Scientist: Which surface does this minibinder cover on its target, the phage gp6-like head-tail connector protein from Staphylococcus pseudintermedius?

Target: MLTLELEDVKNRLRIDHDFDDAEIKGLIQASEQEIQGAVSGYKKADAFYEDNALYRLAVVNQVGHHYESRATTSQFVKHDVAPSSLALIQSLRGAYALWKSDASNTE

Starting binder: SSEEEKREFAKEVLRMARELAEIEDPDDEEEFQALLRMAQILLKFVNGPLSEEEIEEARKKIKEILEEAKEKKAN

Predicted starting complex, target first:
């Protein structure tokens, strides 16, 4: 089962060492902000993201993208999203709009 | 109404995606591909007006994805 805990993220990305743990933790936080920014923007939407498997997958995929890009040529990577993350983000944007339109859900 | 049907379908897709992710699966790539397929179906549903027949077809496809994952786990 995929979670956003460091060890689960490392297992999904097939990272079997501890040398980059601090950097990976930072990438998880940055990727969560990036995905949430793309999906819900500045709105508080914690309930939408809680237990959301598509969201977790989008974050992990983005972490992997940044981690691999950092290891090769970090000075050329400014604003990049993996192709599978784009499909996940677009799906989450639609689901978020529908979730938000439900009167029982808050911003 | 169409908006309510879209909301209920989106909730159903997210629930089934959560159920899929809770299955112990030694092949994470298969789980990723199944979740991506669910997301692609949801995207088509959210972006277009769909008839009740198309909505039901999409529900069947989402359920098939989940059941296929359960069958692989059982084997």

Colleague: A mostly helical face. The binder's first helix runs past the target's Leu54, Leu98 and Asp102, and its second past Arg12, Leu57, Leu88 and Ser91. All structures and outcomes here are computed predictions, with no binding measured.

Scientist: How does a mutant with A17I, F32W and L42Y fare?

Colleague: It ranks far worse than the start. The binder's Ala17 originally rests on the target's Leu54, Phe32 on Arg12 and Leu57, and Leu42 on Ser91. With all three enlarged, no reliable pose emerges. Crowding is plausible, but no single edit can be blamed.

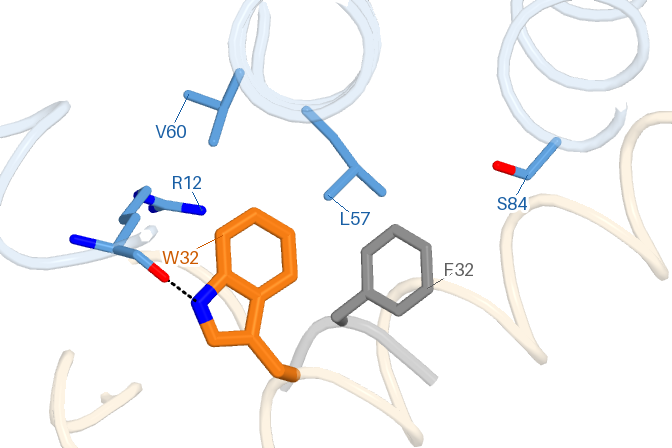
F32W beside target Arg12, Leu57, Val60 and Ser84, with the old side chain gray, the new one orange and target residues blue. In every panel, a dashed line is a polar contact in that particular model; the text counts only contacts that most of the models share.

Scientist: What about A21L?

Colleague: Far worse than the start. The binder's Ala21 only grazes the target's Met1, Leu2 and Ala53, yet leucine leaves the complex without a convincing arrangement. The gap may be too narrow for it.

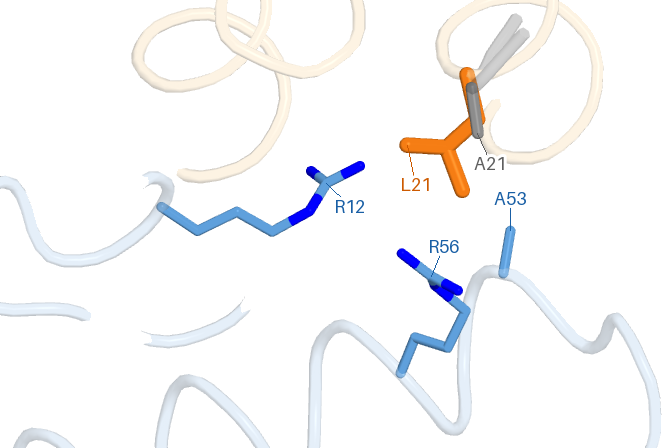
A21L near target Arg12, Ala53 and Arg56.

Scientist: And A17L?

Colleague: That also ranks far worse. Alanine's methyl group fits against the target's Leu54, whereas the leucine version cannot be placed with confidence. I infer that there is little spare room here.

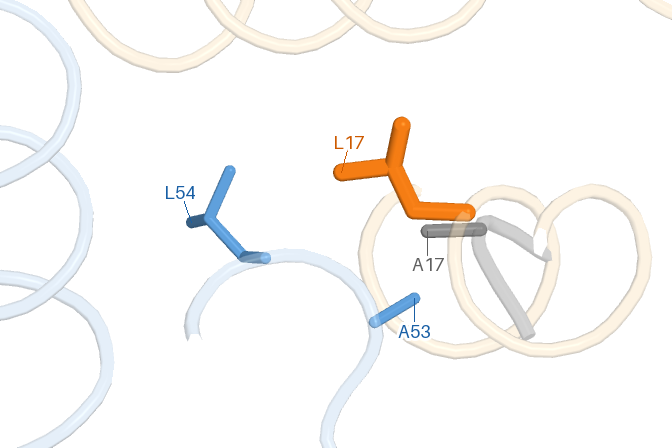
A17L with target Ala53 and Leu54.

Scientist: What does L36M do?

Colleague: It ranks better and becomes the best design so far. In the binder's second helix, Leu36 touches the target's Leu88; methionine keeps that contact and reaches Ser84, although the binder's Asp28 slips off Arg12. A longer, flexible nonpolar chain probably follows this surface more closely.

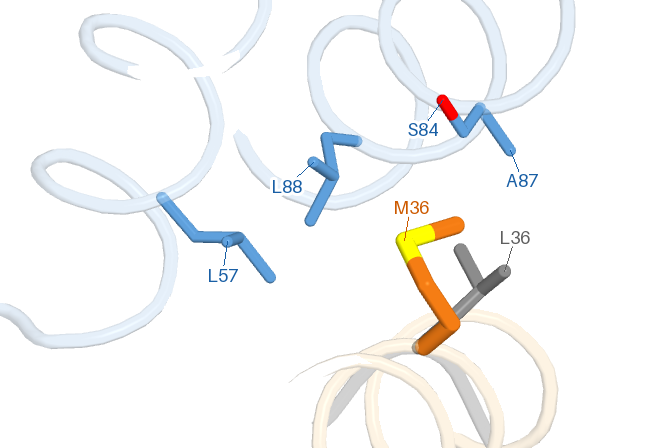
L36M among target Leu57, Ser84, Ala87 and Leu88.

Scientist: Suppose we add E29L.

Colleague: The ranking is better again, so Leu29 joins Met36. Neither glutamate nor leucine at this position in the second helix touches the target consistently, so contacts don't explain the gain. Leucine might steady the helix.

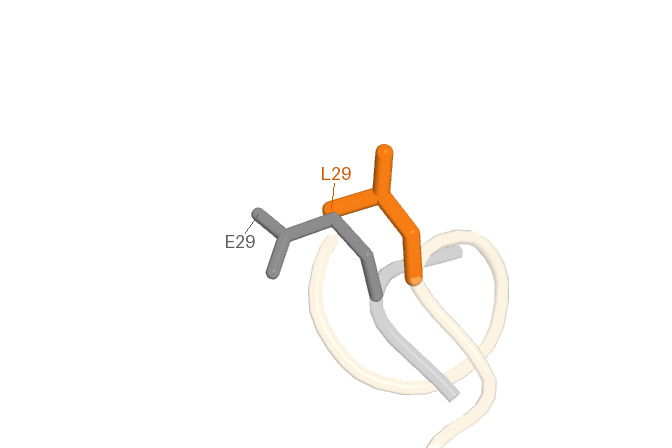
E29L, with no target residue near enough to draw.

Scientist: Next is R18H.

Colleague: It ranks far worse than the best design so far. Arg18, in the binder's first helix, lies against the target's Asp51. Histidine stays there and even adds a hydrogen bond to that residue's backbone. Arginine's reach and positive charge may suit the acidic neighbor better.

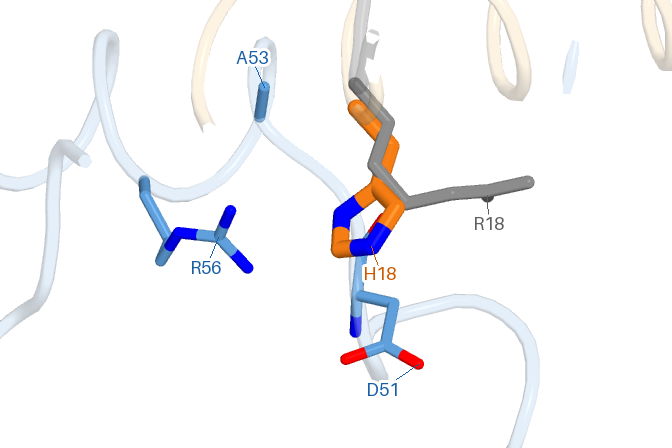
R18H alongside target Asp51, Ala53 and Arg56.

Scientist: How about V46T?

Colleague: The mutant ranks worse. At binder position 46, both side chains sit on the target's Gly94, but with threonine the binder's Met36 loses Ser84. Threonine swaps a methyl for a hydroxyl, probably a poorer cover for the surface that glycine leaves exposed.

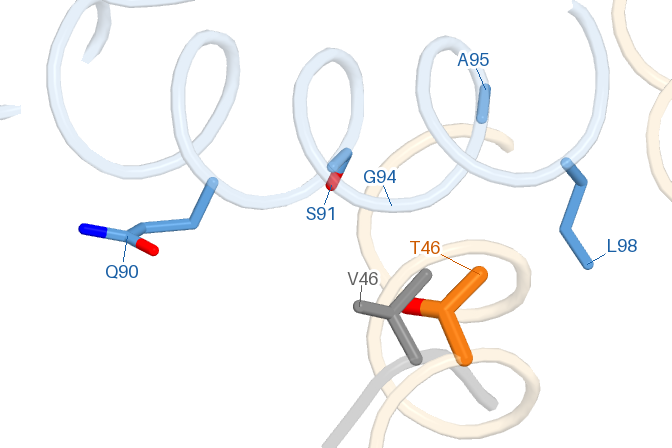
V46T facing target Gln90, Ser91, Gly94, Ala95 and Leu98.

Scientist: Where does L43A land?

Colleague: It ranks worse than the best design so far. The binder's Leu43 spans the target's Ala87, Gln90 and Ser91, and alanine falls short of Ala87. The binder's Ala39 gains Leu88 and Val46 gains Leu98, but Ala39's backbone hydrogen bond to Ser91 disappears. The shifted packing apparently cannot replace leucine's bulk.

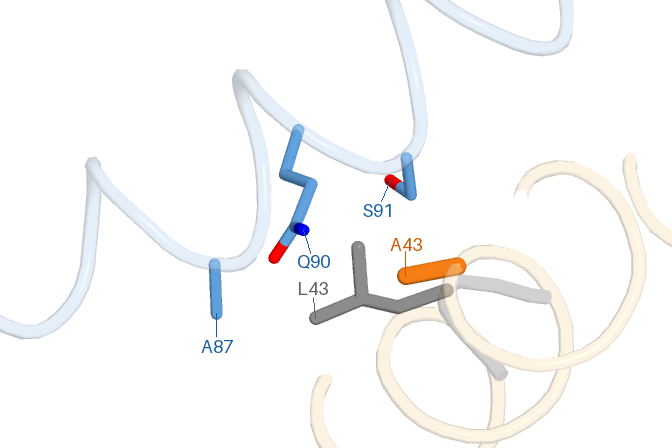
L43A opposite target Ala87, Gln90 and Ser91.

Scientist: Take L14H, E24F and M36T together.

Colleague: They rank far worse, with no dependable pose. Beforehand, the binder's Leu14 meets the target's Leu54, Met36 covers Leu57, Ser84 and Leu88, and the loop residue Glu24 has no lasting contact. Putting polar groups on those leucines could be costly, though the edits aren't separated.

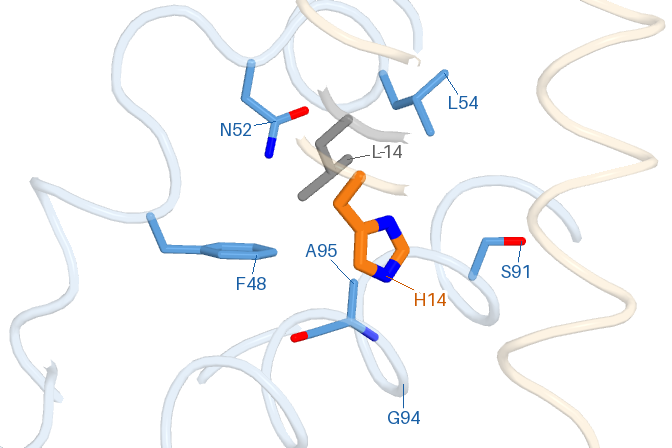
L14H laid onto the earlier design's pose, near target Phe48, Asn52, Leu54 and Ala95.

Scientist: What happens with E31F?

Colleague: A far worse ranking. Glu31, in the binder's second helix, just brushes the target's Leu2. Phenylalanine settles against Arg12, while the binder's Met36 loses Ser84. Removing a negative charge near that arginine may cost more than the ring's contact returns.

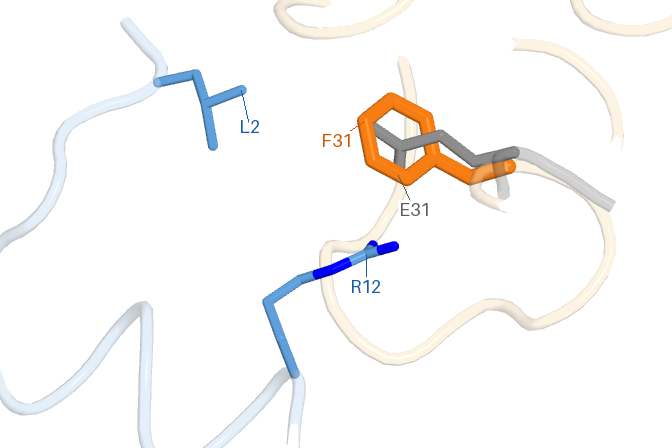
E31F with target Leu2 and Arg12.

Scientist: And the combination A17V, E31L and F45P?

Colleague: This mutant ranks far worse, and its placement is uncertain. It alters the binder's Ala17 against the target's Leu54 and Glu31 near Leu2. Phe45 has no regular target contact, but proline could distort the second helix. Any of these might contribute.

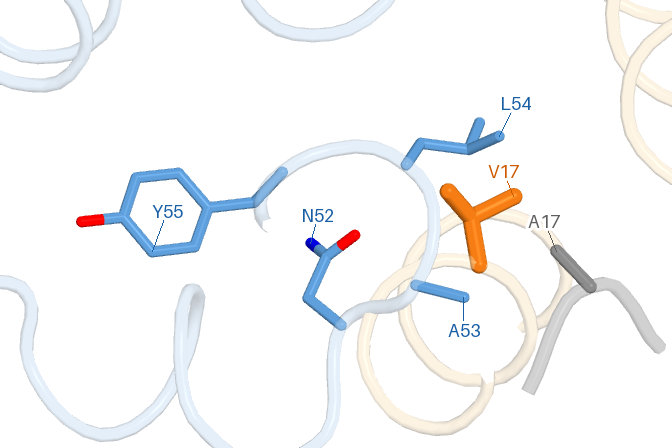
A17V superimposed on the earlier design's pose, beside target Asn52, Ala53, Leu54 and Tyr55.

Scientist: What of L14Y?

Colleague: Far worse as well. The binder's Leu14 makes a nonpolar contact with the target's Leu54, and tyrosine yields no trustworthy complex. A rigid ring with a polar group probably fits badly here, which could apply to the earlier histidine too.

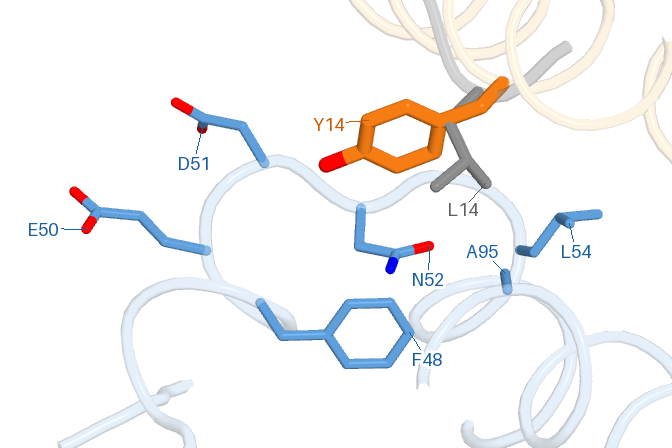
L14Y near target Phe48, Asp51, Asn52 and Leu54.

Scientist: Now K6R, A17L and E31M.

Colleague: Together they rank far worse. The binder's Lys6 lies on the target's Leu98, Ala17 on Leu54 and Glu31 near Leu2, but the mutant has no clear pose. A17L alone does the same to the starting design, so it may be enough here.

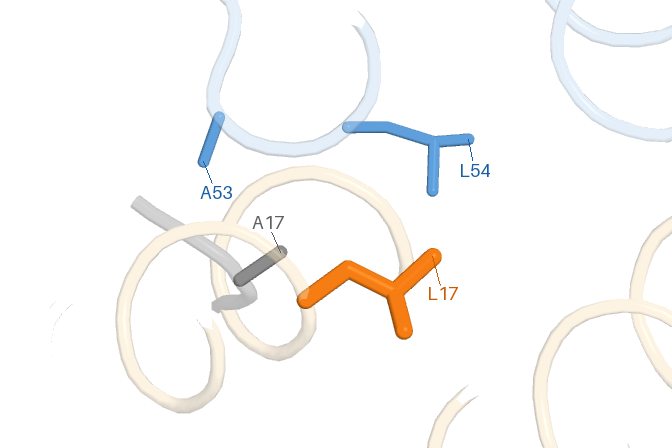
A17L next to target Ala53 and Leu54.

Scientist: How do F32M, L42V and L43I compare?

Colleague: They rank far worse, without a credible pose. The binder's Phe32 normally contacts the target's Leu57, Leu42 contacts Ser91, and Leu43 spans Ala87, Gln90 and Ser91. Valine and isoleucine branch near the backbone and suit helices less than leucine, a possible but unisolated cause.

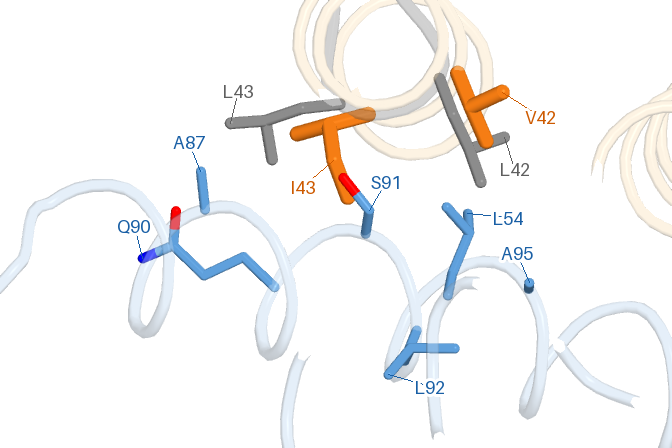
L43I and L42V laid onto the earlier design's pose, near target Leu54, Ala87, Gln90 and Ser91.

Scientist: Consider E3L, D25K and D28F.

Colleague: This mutant ranks better, and all three edits carry forward. The binder's Asp28 only skims the target's Arg12, whereas Phe28 lies against Asn11 and Arg12. Leu3 grazes Leu98, as glutamate does, and also Ser101; loop position 25 still makes no steady contact. The binder's Arg7 gains packing and a backbone hydrogen bond at Ser101, while Ala39 loses its bond to Ser91. The ring is a tempting explanation, but the credit belongs to the set.

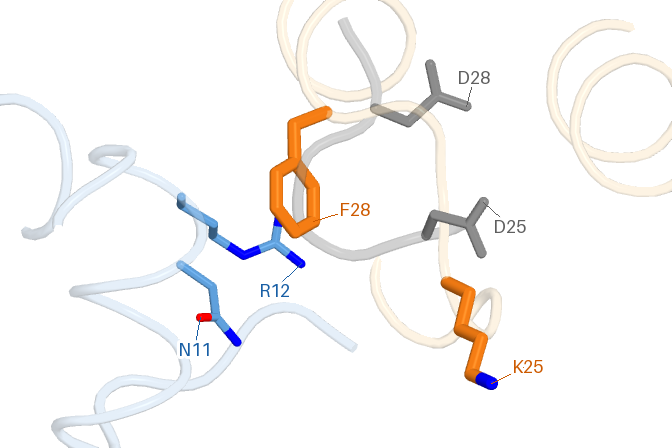
D28F and D25K, shown with target Asn11 and Arg12.

Scientist: What about K11R, F32E and L50A?

Colleague: The ranking is about level, so the best design so far stands. Binder position 11 keeps its salt bridge to the target's Asp102. Glu32 retains phenylalanine's contact with Leu57 but loses Ser84, and loop position 50 has no stable contact either way. The ring at 32 seems dispensable, at least in this combination.

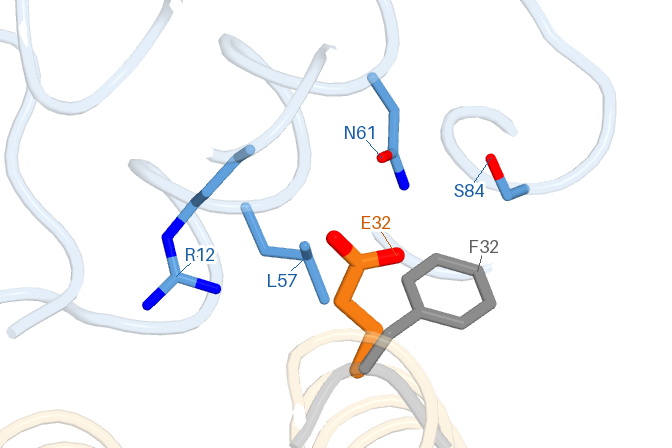
F32E among target Arg12, Leu57, Asn61 and Ser84.

Scientist: And A17V alone?

Colleague: It ranks worse. Valine keeps alanine's contact with the target's Leu54 and adds Ala53, and the binder's Ala39 regains its hydrogen bond to Ser91. Those gains don't explain the drop, but a tight site would fit every larger residue tried here.

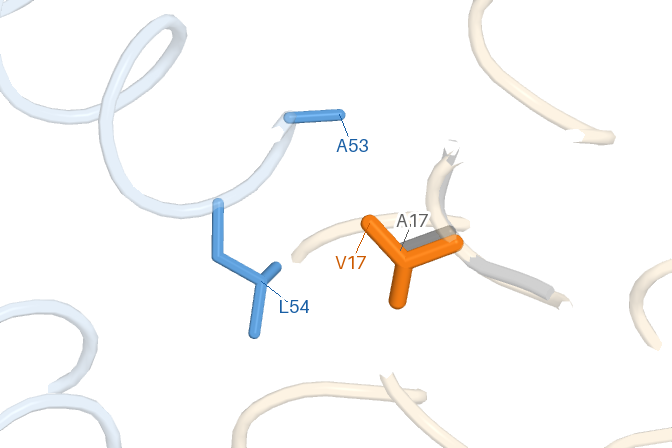
A17V against target Ala53 and Leu54.

Scientist: Which design comes out best overall?

Colleague: The one carrying E3L, D25K, D28F, E29L and L36M. It ranks far better than the start, with a confidently predicted interface. In this model, the binder's Glu31 forms a salt bridge with the target's Arg12, and Ala21 makes a backbone hydrogen bond with Leu2.

Final binder: SSLEEKREFAKEVLRMARELAEIEKPDFLEEFQALMRMAQILLKFVNGPLSEEEIEEARKKIKEILEEAKEKKAN

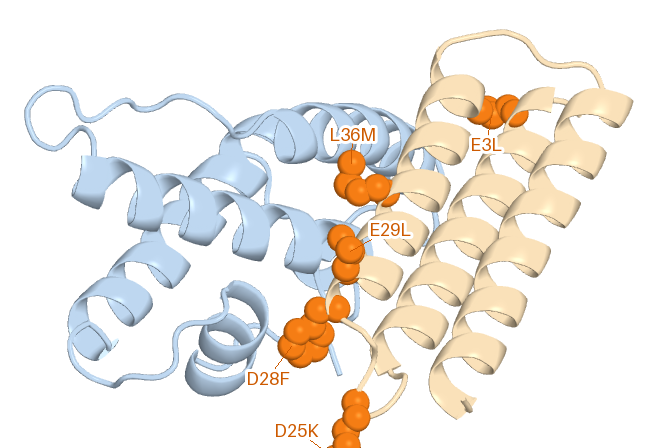
The final complex, with the target pale blue, the binder pale orange and side chains that differ from the start as orange spheres.

Scientist: So what does this target want from a binder?

Colleague: The predictions favor a closely fitted nonpolar center. The binder's Leu14, Ala17, Leu35 and Ala39 surround the target's Leu54, and flexible Met36 covers Leu57, Ser84 and Leu88. Leu42, Leu43 and Val46 follow the target helix from Gln90 to Gly94.

Around that center, they favor keeping the binder's Arg18 by the target's Asp51, Glu31 by Arg12, Arg7 by Ser101 and a positive residue at 11 by Asp102. Phe28 against Asn11 and Arg12 is supported only as part of a set, and Leu29 helps without a steady contact.

They disfavor enlarging the binder's Ala17 or Ala21, placing rings at 14, 18 or 31, trimming Leu43 and making Val46 polar. On this surface, an added contact does not by itself make a design rank better.